User: An arginine sits on a strand at this site on large ribosomal subunit protein bL27, along with two phenylalanines and a glycine-rich stretch. What suits such a surface?

The target is: MGIKAFGGQTISAGSIIVRQRGTRFHPGLNVGCGKDHTLFATTDGKVEFTTGGAKGRKFVNVVSA

The starting antibody Fv is: VH: QVQLVESGGGLVKPGGSLRLSCAASGFPFSKYIMTWIRQAPGQGLEWVSYIFPQSRKTYYADSVKGRFTISRDNAKNSLFLQMNSLRVEDTAVYYCARQYNLQVIDVWGQGTTVTVSS VL: DIQMTQSPSSLSASVGDRVTITCRASQSVSWFVNWYQQKPGKAPKLLIYATYIDQSGVPSRFSGSGSGTDFTLTISSLQPEDFATYYCQQLDSSGQYTFGQGTRLEIK

Predicted starting complex, target first:
């Protein structure tokens, strides 16, 4: 379990970014979430980690390079 | 500013065909999952289909599988829905929509109306 | 295969009231439920995604909560412009999007 791609890393659609047991990281822009809570890119781009919301939740995003 | 504009709706008899188009602007269309959602008169929302941006992998609701084909032209920022073997129950307003991610629909067009009747 | 059942189907309330709309999934598939608002004659718009997170530009009186199979949308002080139909939505494990049947909120 863990982070499989770092912030700033260029990745391809379908690539796994995070494997996790719960929702420690939430899907943000252009990120899918599987039944097992795995986060994966839905498009080519660059990985970005952000914090948002009132509770400071962590998000994984895929943004344009 | 993000815009989605649907076209191609109209009146068609059962068994007929119709092709819907959606022109997108104001965002990098080729990076987003795009979807069609429909709403029959006086009824709730029903998902129809979505298509991935690069792989073009497609998913369909069971009610339309085999009859409808979603497609996209990333060079022209356009989304399409080819509707064949139309039935009366396909009568609805059809919305083009952009997905923020796999789970969430964040931008909707104004819709185009399809009426299937004899 | 997952059904989303909203309660109530329709509701009348007065300006200033606290309103709660519930959405029940037939099985727990995801912790993520999204809420949409649709005013008469208009396209839906996103209010809340991932159960709790307000879309940008959504008034603070809207909030979401829930887990497992039970989810709620709350309007803390109803305004005249909140007269609309509200839909919950989720994505199931087979890749199918499912919407609740809608809750029509009417002003009294």

Advisor: Each mutant is compared with the template, the best design so far. The structures are predicted, and the binding changes come from a computational model, not from measurement. Numbering is sequential along each chain.

User: Light I53, in CDR-L2, rests on target F59. What does I53V do?

Advisor: It is predicted to be neutral, so the template stays. Valine still reaches F59, suggesting that isoleucine's extra carbon adds little.

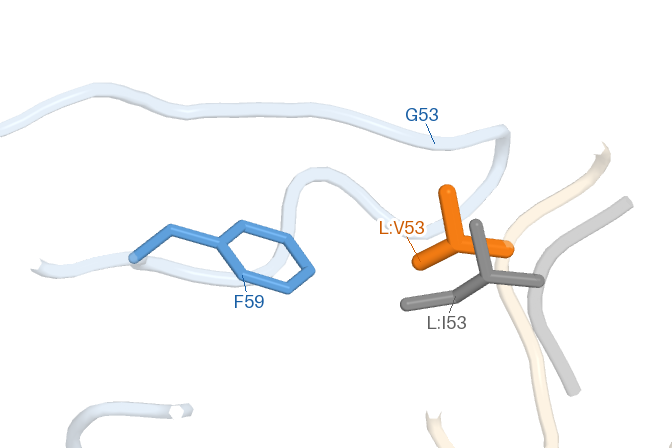
Light I53V near target G53 and F59, with the old side chain gray, the new one orange and target residues blue. In every panel, a dashed line is a polar contact in that particular model; some don't hold up in repeat predictions, and the text doesn't count them.

User: Heavy P28 grazes target S64, while heavy Y100 in CDR-H3 lies against target G28 and L29 and hydrogen-bonds to the L29 and N30 backbone. What about P28Y with Y100G?

Advisor: The calculation strongly disfavors this mutant and cannot place it reliably. Losing the ring and loosening the loop is a plausible cause, but neither edit is tested alone.

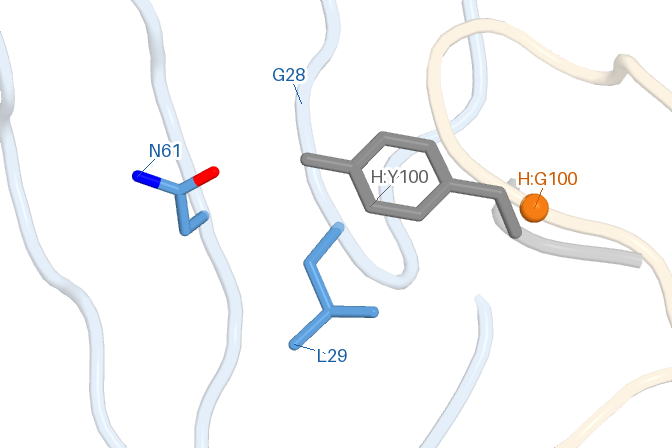
Heavy Y100G, laid onto the template's pose, near target G28, L29 and N61.

User: Heavy K31 in CDR-H1 hydrogen-bonds through its backbone to target T43. How does K31L fare?

Advisor: It is predicted to be beneficial and becomes the template. Leucine keeps that bond and adds packing against target S64, perhaps settling there more readily than a flexible, charged lysine.

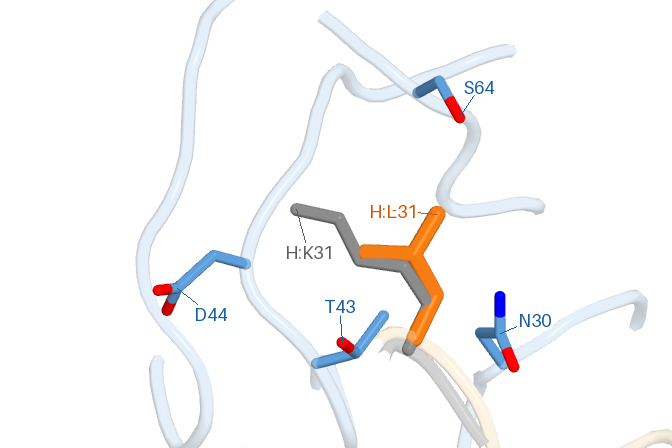
Heavy K31L beside target T43, D44 and S64.

User: Light F32 in CDR-L1 contacts target P27 and C33, and light framework Y49 contacts target F59. And F32M with Y49I?

Advisor: The calculation is indifferent, and neither is kept. Methionine retains only P27 and isoleucine has no lasting contact, so both rings appear dispensable.

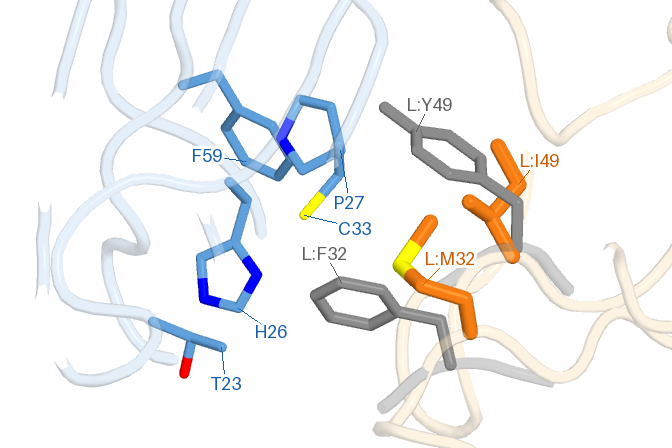
Light F32M and Y49I with target P27, C33 and F59.

User: Heavy I33 in CDR-H1 sits against target T42. What happens with I33P?

Advisor: It is predicted to be severely deleterious, and no dependable binding arrangement emerges. Proline may spoil the fit against T42 or distort the backbone.

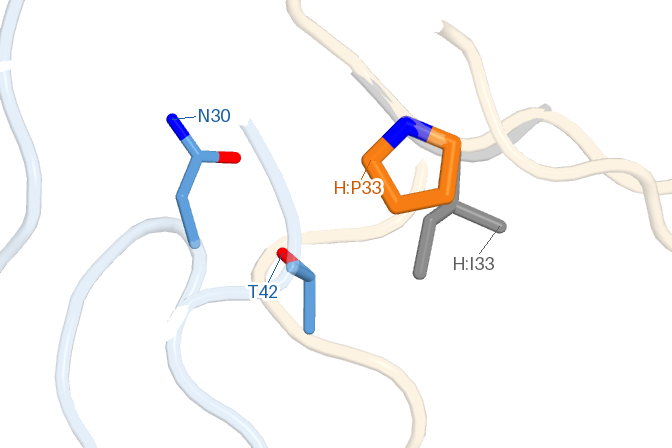
Heavy I33P, overlaid on the template's pose, near target N30 and T42.

User: Light Y52 in CDR-L2 leans on target R57, and light G95 in CDR-L3 has no stable partner. What of Y52D with G95Y?

Advisor: The pair is favored by the calculation and joins heavy K31L in the template. Aspartate forms a salt bridge with the positively charged R57, while tyrosine brushes target C33, G34 and F40. Charge pairing is an appealing explanation, but the credit cannot be divided.

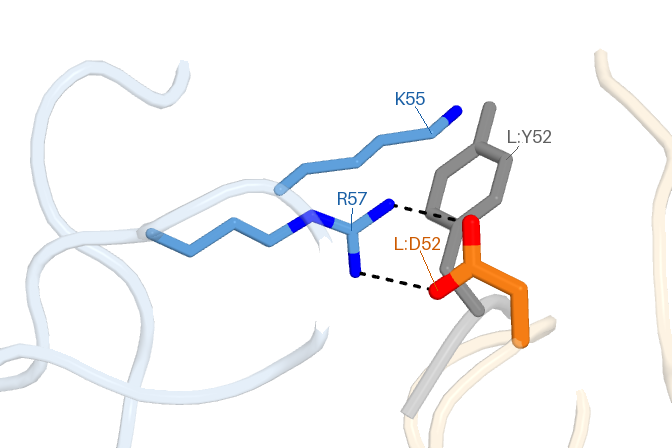
Light Y52D near target K55 and R57.

User: Heavy L102 in CDR-H3 covers target G32 and F40. How about L102D?

Advisor: This is predicted to be deleterious, so leucine stays. Aspartate keeps G32 and hydrogen-bonds to the target C33 backbone, but loses F40. Light F32 gains target R57, while heavy Y32 loses target L29. The new bond probably cannot repay putting a charge on a nonpolar patch.

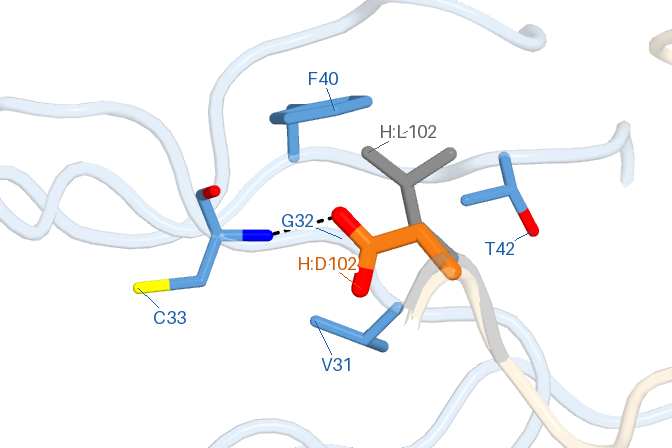
Heavy L102D with target G32, C33 and F40.

User: Light S94 in CDR-L3 makes no persistent contact. Does S94D matter?

Advisor: The prediction is neutral, and the template stands. Aspartate finds no partner either, presumably remaining in solvent.

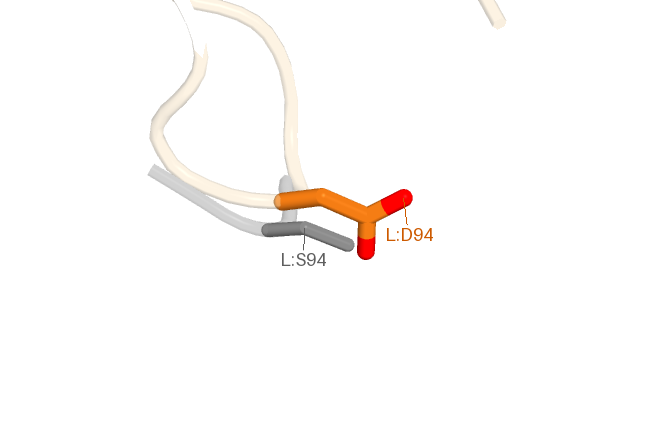
Light S94D, with no target residue close enough to draw.

User: Heavy P53 in CDR-H2 meets target T43, and heavy N101 in CDR-H3 hydrogen-bonds to the backbone of target P27 and G28. What follows from P53I with N101S?

Advisor: The mutant is heavily disfavored. Isoleucine still meets T43, but neighboring heavy Q54 loses its hydrogen bond to that residue. Serine only skims target G28, N30 and V31, seemingly too short for asparagine's bonds. Either edit could be responsible.

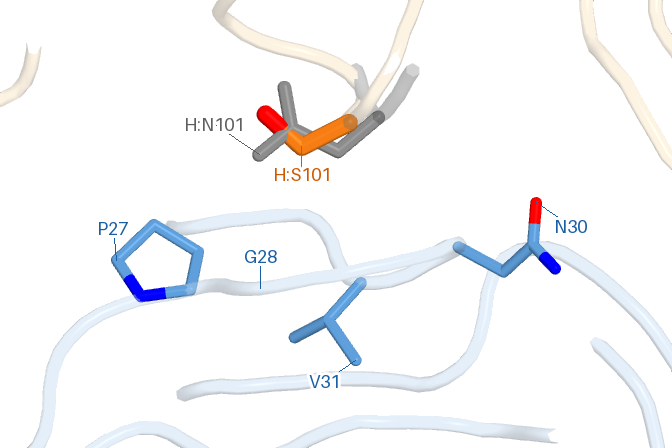
Heavy N101S among target P27, G28, N30 and V31.

User: Light W31 in CDR-L1 lies on target T23 and C33, and light S93 grazes target K35. And W31V with S93G?

Advisor: Together they are predicted to be neutral and are not adopted. Valine lightly touches target T23, C33 and H37, and glycine still grazes K35. The bulky indole apparently contributes little.

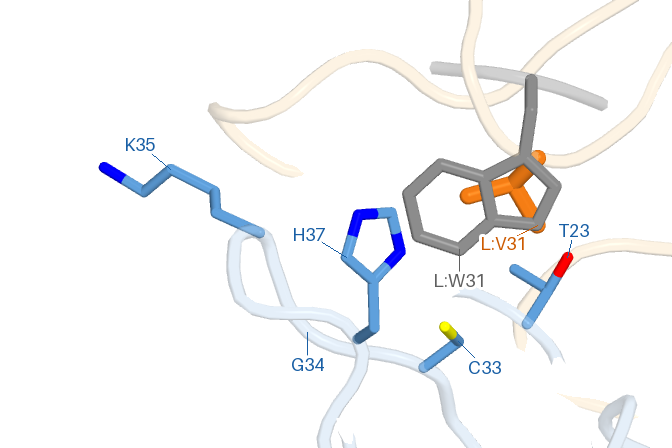
Light W31V near target T23, C33 and H37.

User: What if light I53V, at the target F59 contact, is combined with S94D at the unengaged light S94?

Advisor: The calculation shows no real preference, so the template holds. Valine contacts target G53 and F59, and aspartate just reaches target K35, additions that seem too marginal to matter.

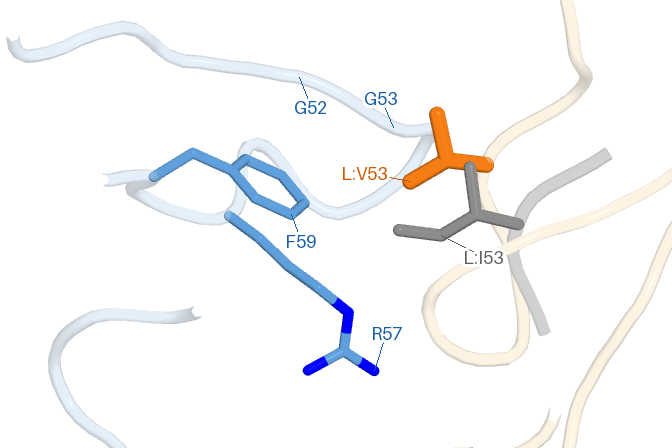
Light I53V beside target G53, R57 and F59.

User: Heavy Q103 in CDR-H3 hydrogen-bonds to the target C33 backbone. What does Q103L do?

Advisor: It comes out neutral in the calculation, and glutamine stays. Leucine packs against target P27 and C33, light W31 gains target P27 and L39, and light Y95 bonds to the C33 backbone. However, heavy Y32 loses target L29 and heavy L102 loses target F40, so gains and losses may cancel.

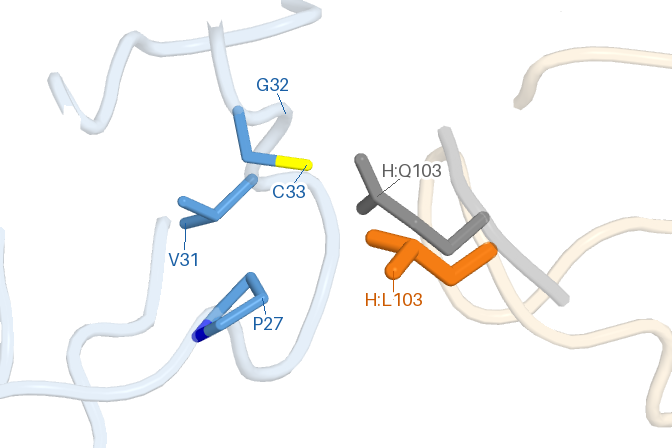
Heavy Q103L with target P27 and C33.

User: Heavy L31 touches target S64 and bonds through its backbone to target T43. How does L31T compare?

Advisor: Little change is predicted, and leucine remains. Threonine preserves both interactions and also packs against T43. Both uncharged residues reach S64, which may be what sets them apart from lysine.

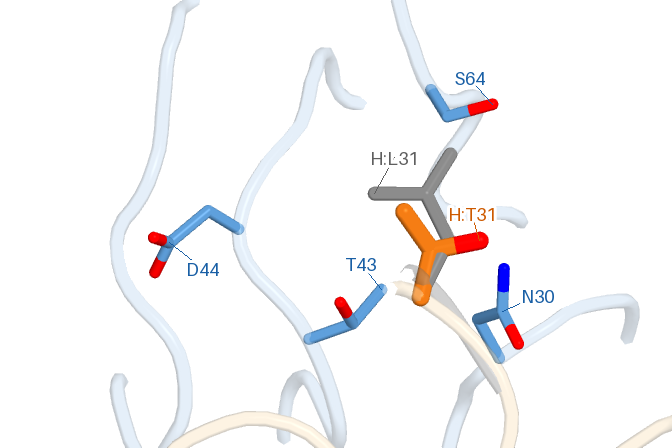
Heavy L31T near target T43 and S64.

User: Heavy Y32 in CDR-H1 rests against target L29. What about Y32F?

Advisor: It is neither favored nor disfavored, and is not carried forward. The ring still meets L29, so the hydroxyl looks unnecessary.

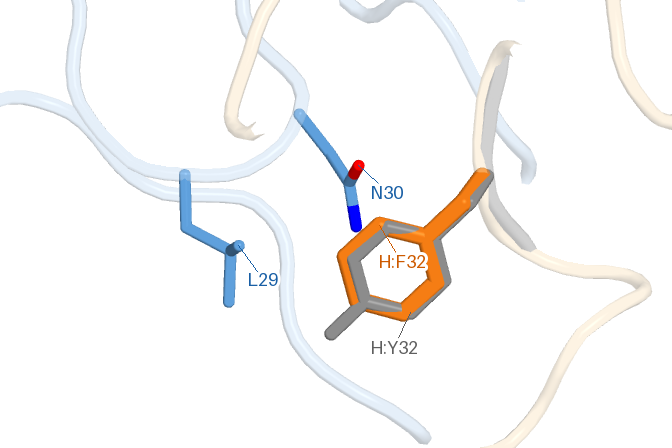
Heavy Y32F beside target L29 and N30.

User: Back at heavy I33, against target T42, what does I33D give?

Advisor: The calculation disfavors it sharply. Aspartate scarcely reaches T42, and heavy Y32 and L102 lose target L29 and F40, although light W31 gains target P27 and L39. Together with the proline result, this suggests a need for nonpolar bulk on an undistorted backbone.

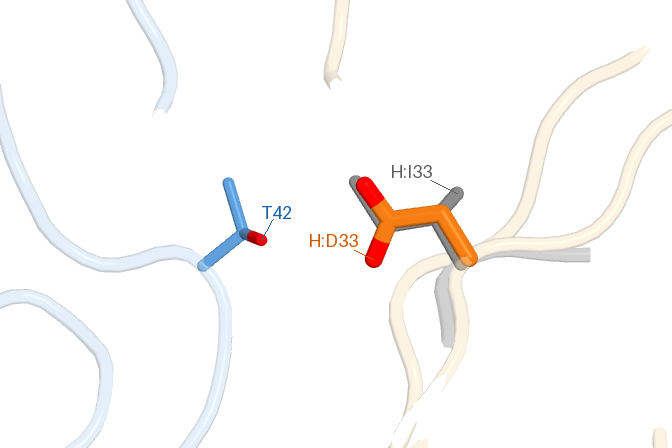
Heavy I33D next to target T42.

User: Light F32 contacts target H26, P27 and C33 in this template. And F32D?

Advisor: A neutral result is predicted, leaving the template unchanged. Aspartate trades that packing for a salt bridge with target R57, and heavy Y32 loses target L29. The bridge may compensate, though the methionine mutant also suggests a tolerant position.

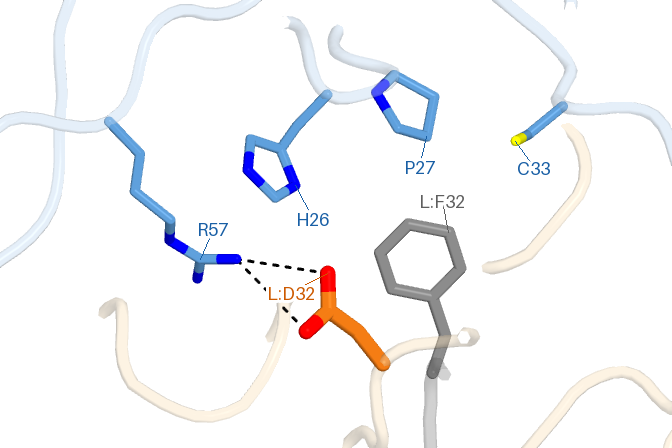
Light F32D with target H26, P27, C33 and R57.

User: Heavy P53 sits on target T43, and light W31 on target T23 and C33. What if they become P53Y and W31Y?

Advisor: The pair is predicted to be highly deleterious. Heavy Y53 contacts target A13, T42 and T43, but heavy Q54 loses its T43 hydrogen bond, and light Y31 only brushes target C33 and G34. Both mutants replacing heavy P53 lose that bond, hinting that proline positions Q54, although neither isolates the edit.

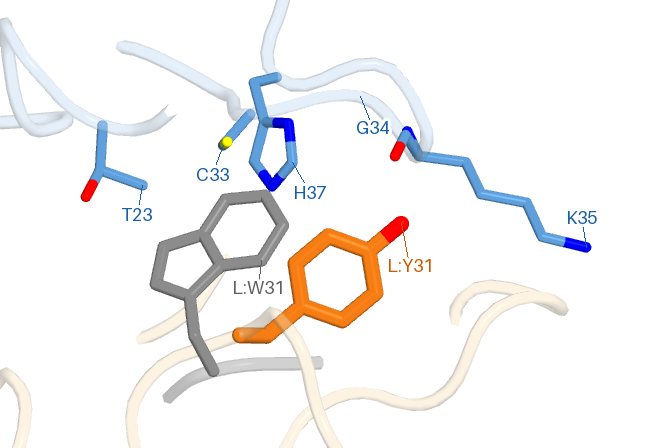
Light W31Y near target T23, C33 and G34.

User: Which design is best overall?

Advisor: The template carrying heavy K31L, light Y52D and light G95Y, which the calculation strongly favors over the start.

Its sequence is: VH: QVQLVESGGGLVKPGGSLRLSCAASGFPFSLYIMTWIRQAPGQGLEWVSYIFPQSRKTYYADSVKGRFTISRDNAKNSLFLQMNSLRVEDTAVYYCARQYNLQVIDVWGQGTTVTVSS VL: DIQMTQSPSSLSASVGDRVTITCRASQSVSWFVNWYQQKPGKAPKLLIYATDIDQSGVPSRFSGSGSGTDFTLTISSLQPEDFATYYCQQLDSSYQYTFGQGTRLEIK

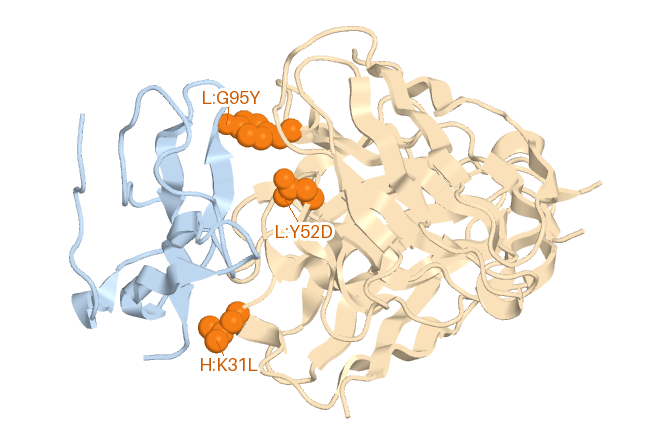
The whole final complex, with the target pale blue, the binder pale orange and side chains that differ from the start as orange spheres.

User: What does this target want from a binder?

Advisor: The predictions favor a heavy chain that grips the target's exposed backbone from P27 to N30, using the ring and hydrogen bonds of heavy Y100 and the amide of heavy N101. They also favor keeping heavy P53 and Q54 at target T43, though the evidence for all these comes from paired edits. Single edits support nonpolar side chains at heavy 33, against target T42, and heavy 102, against target G32 and F40, along with leucine or threonine at heavy 31.

In the light chain, the predictions favor aspartate at 52, facing target R57, together with tyrosine at 95, and tolerate substitutions at 32, 53 and 94. They argue against aspartate at heavy 33 or 102, proline at heavy 33, and changes that sacrifice the hydrogen bonds of heavy Q54, Y100 or N101.